A nanobody aimed at this site on the Mut7-C RNase domain-containing protein from an unclassified Hydrogenophaga faced a mixed surface. Its β-strands and an adjoining loop put charged side chains, glutamines and histidines beside a few greasy groups. The problem was where to match polarity and where to cover the surface with hydrocarbon.

Target sequence: MNATPESTAPTEPSPLCEPCQGIQRNWRGAPGHPELQQGKHRKELRGEVQVTITGYFCDRCGAHWHYTNDKTNQRAGWSLAPK

Starting nanobody: DVQLQASGGGSVQAGGSLRLSCVASQNIYEFASMGWYRQVPGSQRERVALIKGDRITYAGSVEGRFTISRDNAKNSIYLQMNNLKPEDSAVYYCRAIGFDEYWGQGTQVTVSS

Structure prediction before any mutation:
């Protein structure tokens, strides 16, 4: 009735550029693209496994990517960084 | 939390010079890269200059006129802008890339003919 919109993002994410759209997400070993600027990494415990997560930033579209290197999980690899 | 403070903007006549400064709240050798970007209203930010390790790159439109430098002891990067042109007028931002990215507040540069 007095509805505030549900907590949906009020703006769509910026459109990914074509090279970013081509990144295969959640597949360890998948390549990035040349215009990603590699940032620093950090280590996290996920369960009993220590994984390395590296930040990447696209110079074309500004997308913030993580690459998760988890040798026990084939579905690691590229993901968009959470906000 | 990383904070970047950009300063040094102002108004100059064409052909003049300005020097921008960006001070970080932590040791800048801990970043993967730092750089300067600029934006005119209604346009996307464009990269002007970048330091990544010991490599420096410039946008073609500023090469030979602008010089980026780094002073680790002061946790700062600088942009020396010579032979300024009206098309260099913009808000200039510094950026640092670590695990996350960080942006400074803008500093306005206005070049009048």
């Amino acid at each position: 009735m007095n509805a505030t919109p549900e907590s949906t993002a009020p703006t769509e994410p910026s459109p990914l550029c074509e090279p970013c759209q081509g990144i295969q997400r959640n597949w360890r070993g998948a390549p990035g693209h040349p215009e990603l600027q590699q940032g620093k990494h950090r280590k996290e415990l996920r369960g009993e496994v220590q994984v390395t997560i590296t930040g990447y930033f696209c110079d074309r579209c500004g997308a913030h990517w993580h690459y998760t290197n988890d040798k026990t999980n084939q579905r690691a690899g590229w993901s968009l960084a959470p906000k | 939390d990383v904070q970047l403070q950009a300063s040094g903007g102002g108004s100059v006549q064409a052909g003049g010079s300005l020097r921008l400064s960006c001070v970080a709240s932590q040791n800048i050798y801990e970043f993967a890269s730092m750089g300067w970007y600029r934006q005119v209203p209604g346009s996307q930010r464009e990269r002007v200059a970048l330091i990544k390790g010991d490599r420096i790159t410039y946008a073609g439109s500023v090469e030979g006129r602008f010089t980026i430098s780094r002073d680790n002891a002061k946790n700062s990067i600088y942009l020396q802008m010579n032979n300024l042109k009206p098309e260099d007028s913009a808000v200039y931002y510094c950026r640092a890339i670590g695990f996350d990215e960080y942006w400074g507040q803008g500093t306005q540069v206005t070049v009048s003919s």

Residues are numbered sequentially along each chain, without an antibody numbering scheme. All structures and changes in binding described here were computed, and none was measured.

At the start, the binder's R47 and R95 formed salt bridges with the target's D59, and A32 lay against the target's G39 and K40. In CDR3, I97, F99 and E101 rested on the strands, while G98 made a backbone hydrogen bond to the target's K40. Each mutant was built from, and compared with, the best design so far, called the reference.

## Position 95

R95→Y, in CDR3, was predicted to bind more tightly. The arginine's salt bridge to the target's D59 gave way to a tyrosine ring against the target's F57, and the binder's Y37 came to rest on D59. With R47 still pairing with that acid, aromatic packing was probably worth more than another charge. This mutant became the reference.

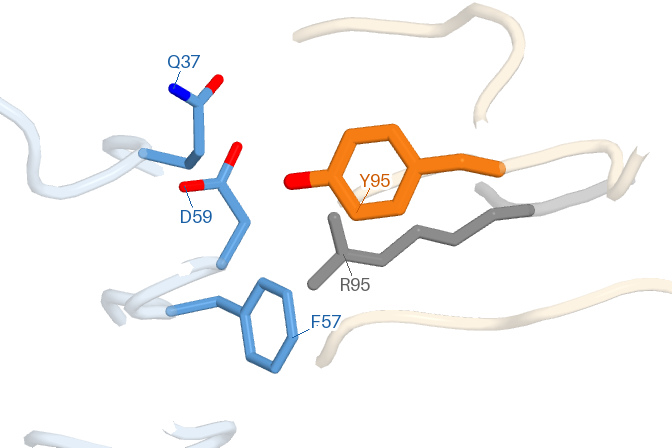
R95→Y near the target's Q37, F57 and D59, with the old side chain gray, the new one orange and target residues blue. Each close-up shows one of several predicted models, with close polar atoms joined by dashes; some don't hold up in repeat predictions, and the text doesn't count them.

## Aspartate at 95

Predicted affinity fell with Y95→D. The aspartate held no lasting contact where the ring had met the target's F57, and the pose shifted. A short acid is a poor partner for a phenyl ring and may also have been repelled by the target's D59.

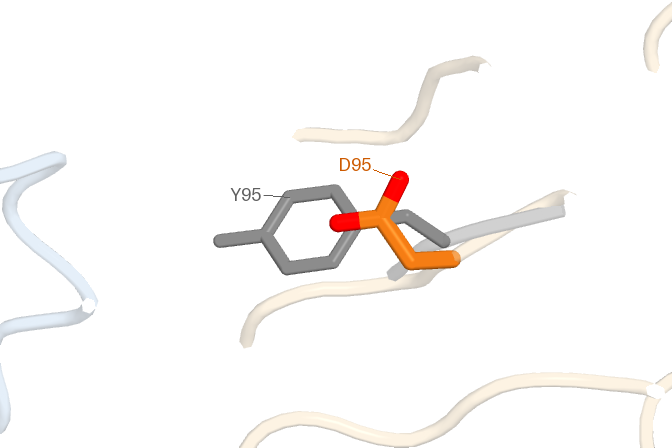
Y95→D, with the old binder overlaid on the new pose.

## Positions 52, 98 and 101

K52→R, G98→L and E101→V together were expected to reduce affinity. R52, in CDR2, gained a hydrogen bond to the backbone of the target's Q38, and L98 leaned on the target's K40. But V101 kept only the target's F57, losing the glutamate's hold on H64, and the pose moved. No single mutation could be blamed.

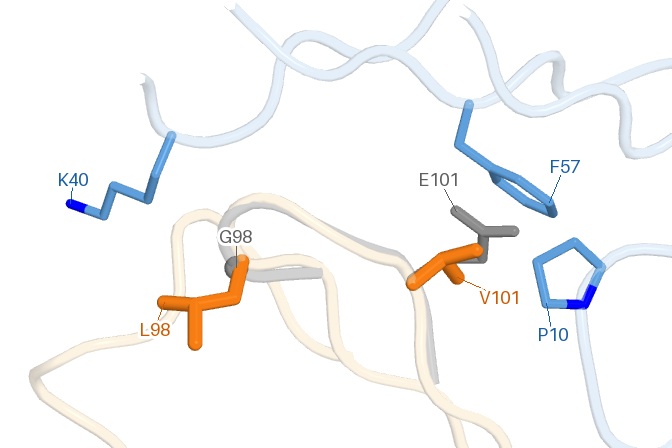
E101→V and G98→L with the target's P10, K40 and F57, the old binder overlaid on the new pose.

## Positions 31 and 101

F31→Y with E101→Q gave a large predicted loss. The model could no longer place the binder reliably. F31, in CDR1, had only grazed the target's K40, whereas E101 had touched the target's F57 and hydrogen-bonded to H64, making the loss of the acid the likelier cause.

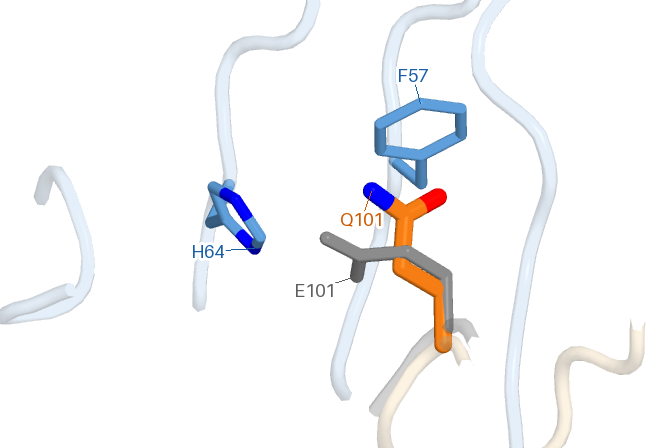
E101→Q, overlaid on the earlier pose beside the target's F57 and H64.

## Positions 29 and 98

Y29→H and G98→Y were predicted to be harmful as a pair. H29 lost the tyrosine's faint contact with the target's K40, while Y98 kept the backbone bond to K40 and added packing there. Elsewhere, E101 stopped packing on the target's H64. Once again, a mutant with extra bulk at 98 brought no predicted benefit.

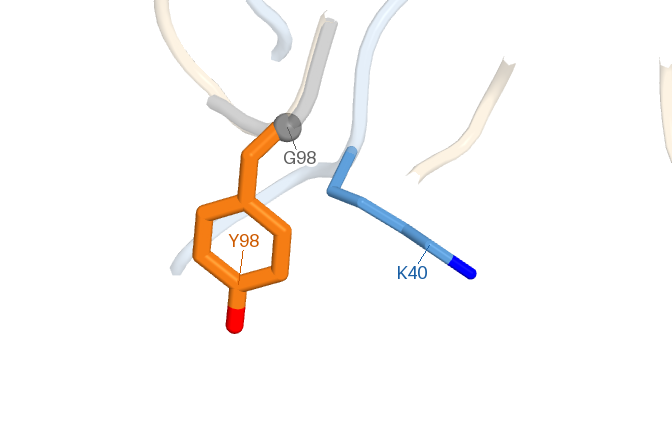
G98→Y beside the target's K40, with the old binder overlaid on the new pose.

## Positions 99 and 101

With F99→Q and E101→M, predicted affinity dropped sharply. No trustworthy pose remained. F99 had spread across the target's H41, R42, I53, T54, G55 and H66, a patch that a flexible, polar glutamine would probably cover poorly. Methionine also could not reproduce E101's hydrogen bond to the target's H64.

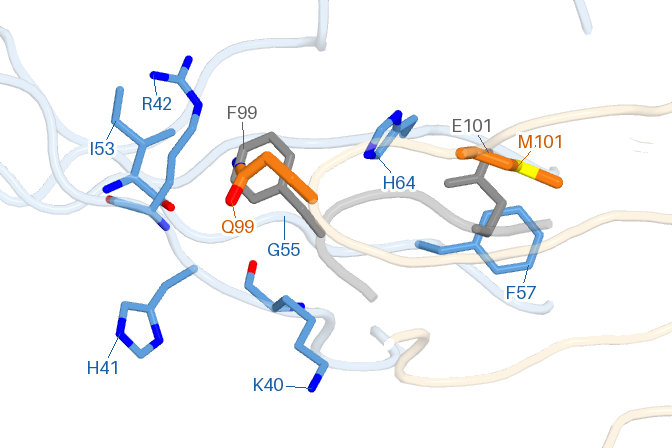
F99→Q and E101→M among the target's K40, H41, R42, I53, G55, F57 and H64.

## Positions 97 and 100

I97→L plus D100→R was expected to enhance affinity. Leucine lay on the target's Q37 and G39, just as isoleucine had. R100 brushed the target's H64, where the aspartate had had no stable partner. Such small contact changes did not show whether shape or charge mattered. Both mutations entered the reference.

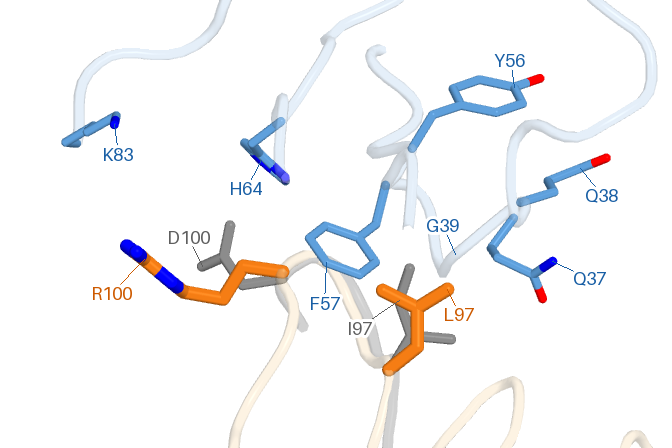
I97→L and D100→R, with target residues including Q37, G39, F57 and H64.

## Position 29

Y29→D was predicted to be harmless, with no real gain either. Both side chains merely skimmed the target's K40, and the new acid formed no salt bridge with it. This CDR1 position seemed peripheral, and the reference kept its tyrosine.

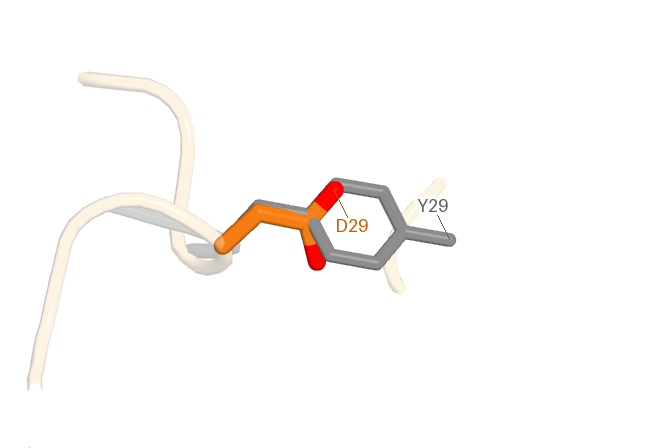
Y29→D, with no target residue close enough to draw.

## Positions 32, 95 and 99

A32→G, Y95→F and F99→Y were predicted to bind far more weakly. The binder had no dependable placement. Each mutation was modest, but each altered a contact residue: the methyl against the target's G39 and K40 vanished, the ring on the target's F57 lost its hydroxyl, and the ring by the target's I53 gained one. Their effects could not be separated.

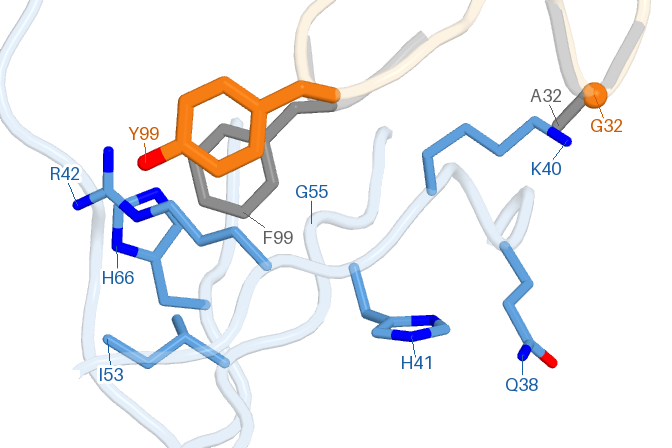
F99→Y and A32→G, overlaid on the earlier pose near the target's K40, H41, R42, I53 and H66.

## Positions 52, 53 and 101

K52→T, G53→D and E101→P produced a predicted gain. Neither new CDR2 residue held on to the target. Proline gave up the glutamate's hydrogen bond but packed on both the target's F57 and H64, and L97 now reached F57 too. Proline may have steadied CDR3, although its contribution was not isolated. All three mutations were carried forward.

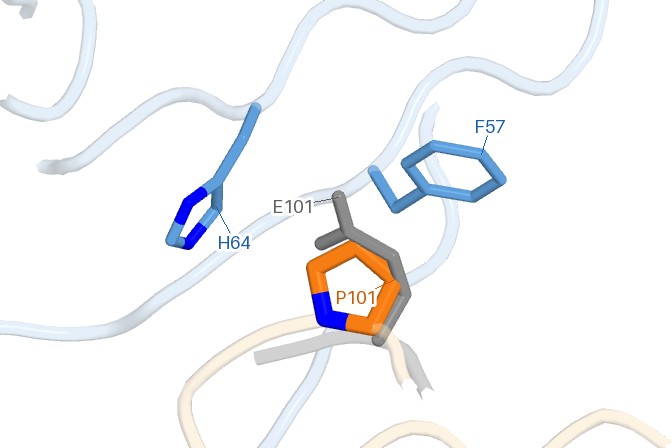
E101→P beside the target's F57 and H64.

## Positions 31 and 50

F31→I with L50→G was expected to reduce affinity greatly. Isoleucine still grazed the target's K40, but glycine lost leucine's light touch on the target's Q37. The pose shifted, breaking hydrogen bonds from the binder's Y37 to the target's Q37 and D59, and from Y95 to Q37. L50 may have been supporting these tyrosines.

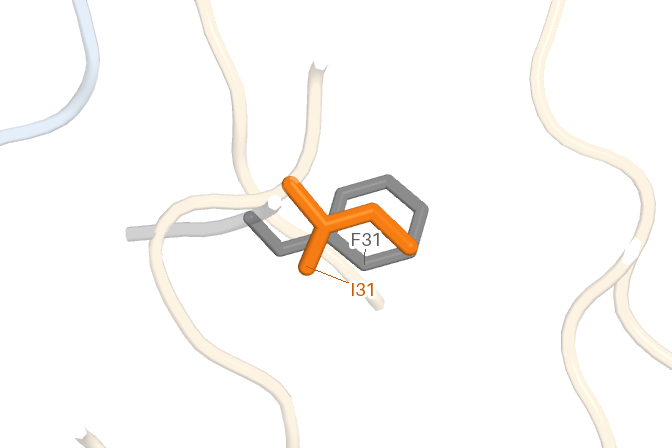
F31→I, with the old binder overlaid on the new pose.

## Position 31

F31→Y alone left predicted affinity about the same. Either ring only just reached the target's K40, and the reference kept F31. This pointed further toward E101→Q as the trouble in the earlier pair, though the reference had since changed.

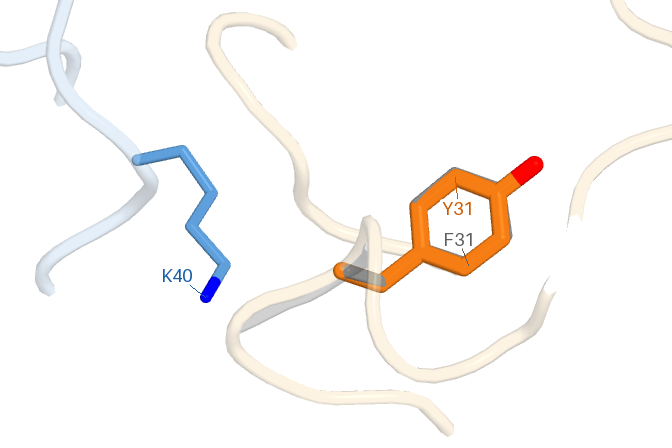
F31→Y beside the target's K40.

## Positions 29, 98 and 99

A steep predicted loss followed Y29→Q, G98→D and F99→E. Q29 drifted off the target's K40, while D98 packed on it and kept the backbone bond. E99 retained a backbone bond to the target's H64, but of the ring's broad footprint only G55 remained. Uncovering that patch probably cost most, and neither acid formed a salt bridge with the target's K40 or R42.

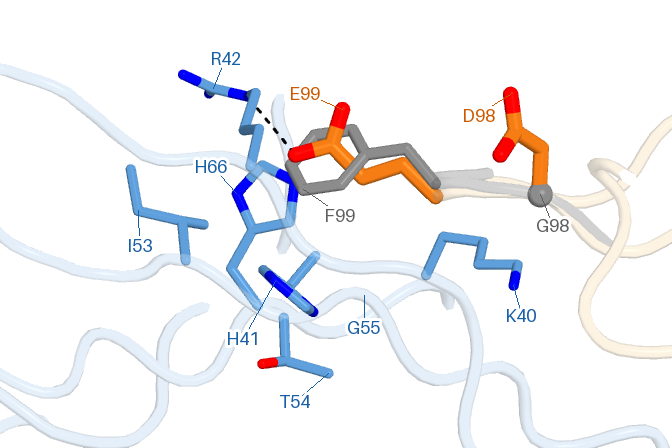
F99→E and G98→D among the target's K40, H41, R42, I53, T54, G55 and H66.

## Positions 50, 97 and 101

L50→Q, L97→T and P101→H were together predicted to be very harmful. No reliable complex emerged. L50 had lightly touched the target's Q37, L97 had covered its Q37, G39 and F57, and P101 its F57 and H64. Making all three more polar plausibly spoiled this packing.

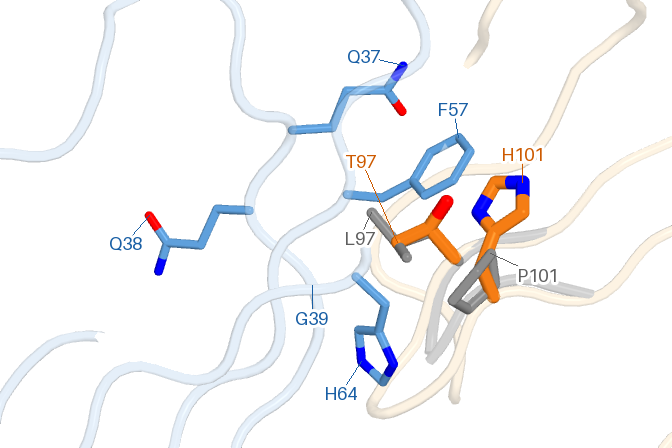
L97→T and P101→H, overlaid on the earlier pose near the target's Q37, G39, F57 and H64.

## Positions 31, 95 and 99

Predicted affinity fell steeply with F31→L, Y95→Q and F99→M. L31 stayed marginal. Q95 lost the tyrosine's hydrogen bond to the target's Q37 and scarcely met F57. M99 reached the target's K40, H41, R42 and I53 but left T54, G55 and H66. Flexible chains seemed poor substitutes for the flat rings.

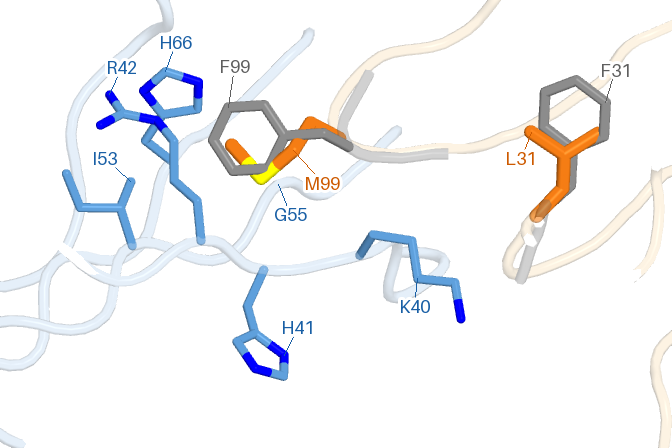
F99→M and F31→L near the target's K40, H41, R42, I53 and H66, the old binder overlaid on the new pose.

## Leucine at 95

Y95→L was predicted to bind more weakly. Leucine still packed on the target's F57 but lost all contact with the target's Q37, including the hydrogen bond. Hydrophobicity apparently did only part of tyrosine's job.

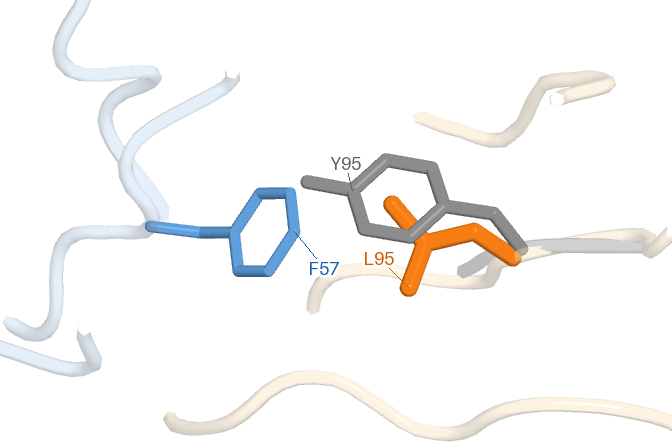
Y95→L beside the target's F57, with the old binder overlaid on the new pose.

## Position 97

L97→N caused a large predicted loss. Leucine had sat firmly on the target's Q37, G39 and F57, whereas asparagine only brushed them and Q38. The two are similar in size, so the likely problem was an amide that shed water without gaining a hydrogen bond.

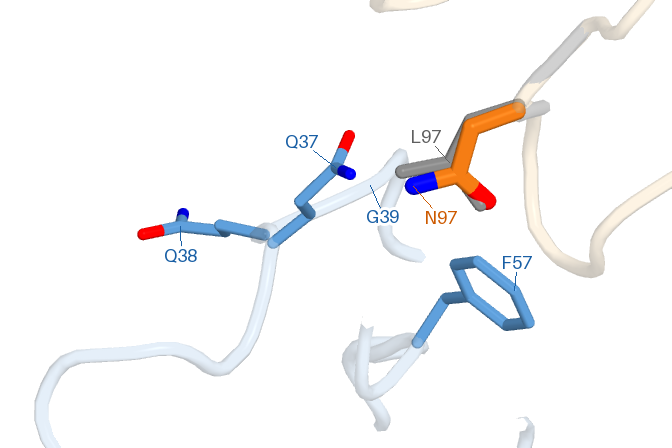
L97→N near the target's Q37, Q38, G39 and F57, the old binder overlaid on the new pose.

## Aspartate at 95 on a later reference

Y95→D was now expected to reduce affinity severely. Aspartate abandoned the target's Q37 and F57, the pose shifted, and the binder's Y37 lost its hydrogen bonds to the target's Q37 and D59. The penalty exceeded the earlier one, perhaps because more now depended on the tyrosine.

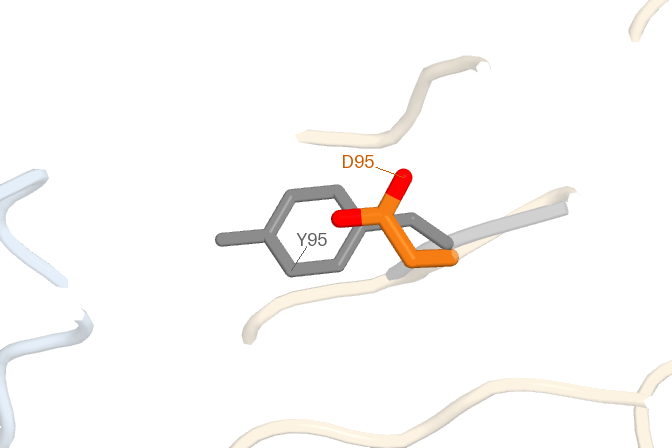
Y95→D in the later design, with the old binder overlaid on the new pose.

## Position 101

P101→L was predicted to bind much more weakly. Leucine touched the target's F57 and H64 as proline had, so the local contacts did not explain it. However, the binder's Y37 traded its hydrogen bonds to the target's Q37 and D59 for one to the D59 backbone. Proline's compact, rigid ring may have helped keep the neighboring interface aligned.

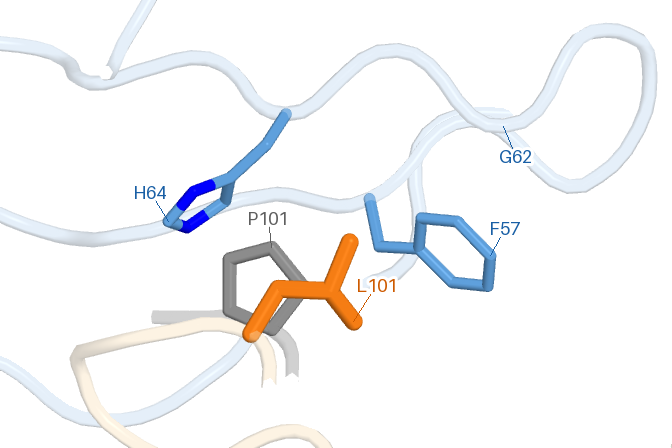
P101→L near the target's F57, G62 and H64, the old binder overlaid on the new pose.

## What the target wanted

The best design carried K52→T, G53→D, R95→Y, I97→L, D100→R and E101→P. It had a confidently modelled interface and was predicted to bind far more tightly than the start.

Final nanobody: DVQLQASGGGSVQAGGSLRLSCVASQNIYEFASMGWYRQVPGSQRERVALITDDRITYAGSVEGRFTISRDNAKNSIYLQMNNLKPEDSAVYYCYALGFRPYWGQGTQVTVSS

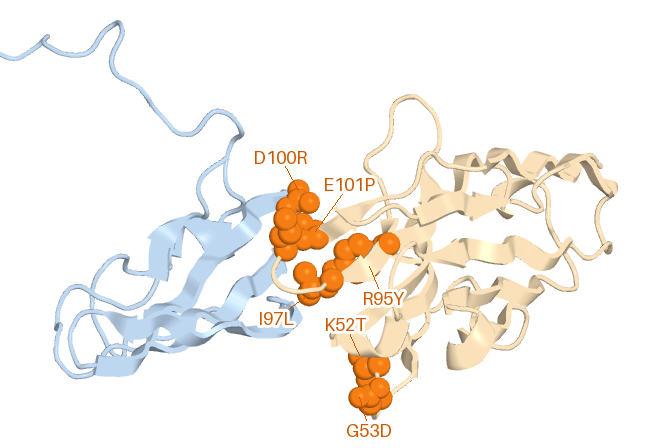
The final complex, with the target pale blue, the binder pale orange and side chains that differ from the start as orange spheres.

The predictions favored nonpolar cover around the target's F57, supplied by the binder's Y95, L97, P101 and W103. Position 95 did best with tyrosine, which could also hydrogen-bond to the target's Q37. Position 97 suited a branched hydrocarbon, and 101 a proline against the target's H64. Phenylalanine at 99 covered the patch around the target's I53, and every mutant replacing it fared far worse, though always with other mutations present.

Polar contacts framed this core: the binder's R47 paired with the target's D59, Y37 bonded to the target's Q37 and D59, and the G98 and F99 backbones bonded to the target's K40 and H64. The predictions also favored keeping A32, L50 and G98, on evidence from combined mutations only, while 29 and 31 tolerated the single changes tried. They argued most directly against aspartate or leucine at 95, asparagine at 97 and leucine at 101.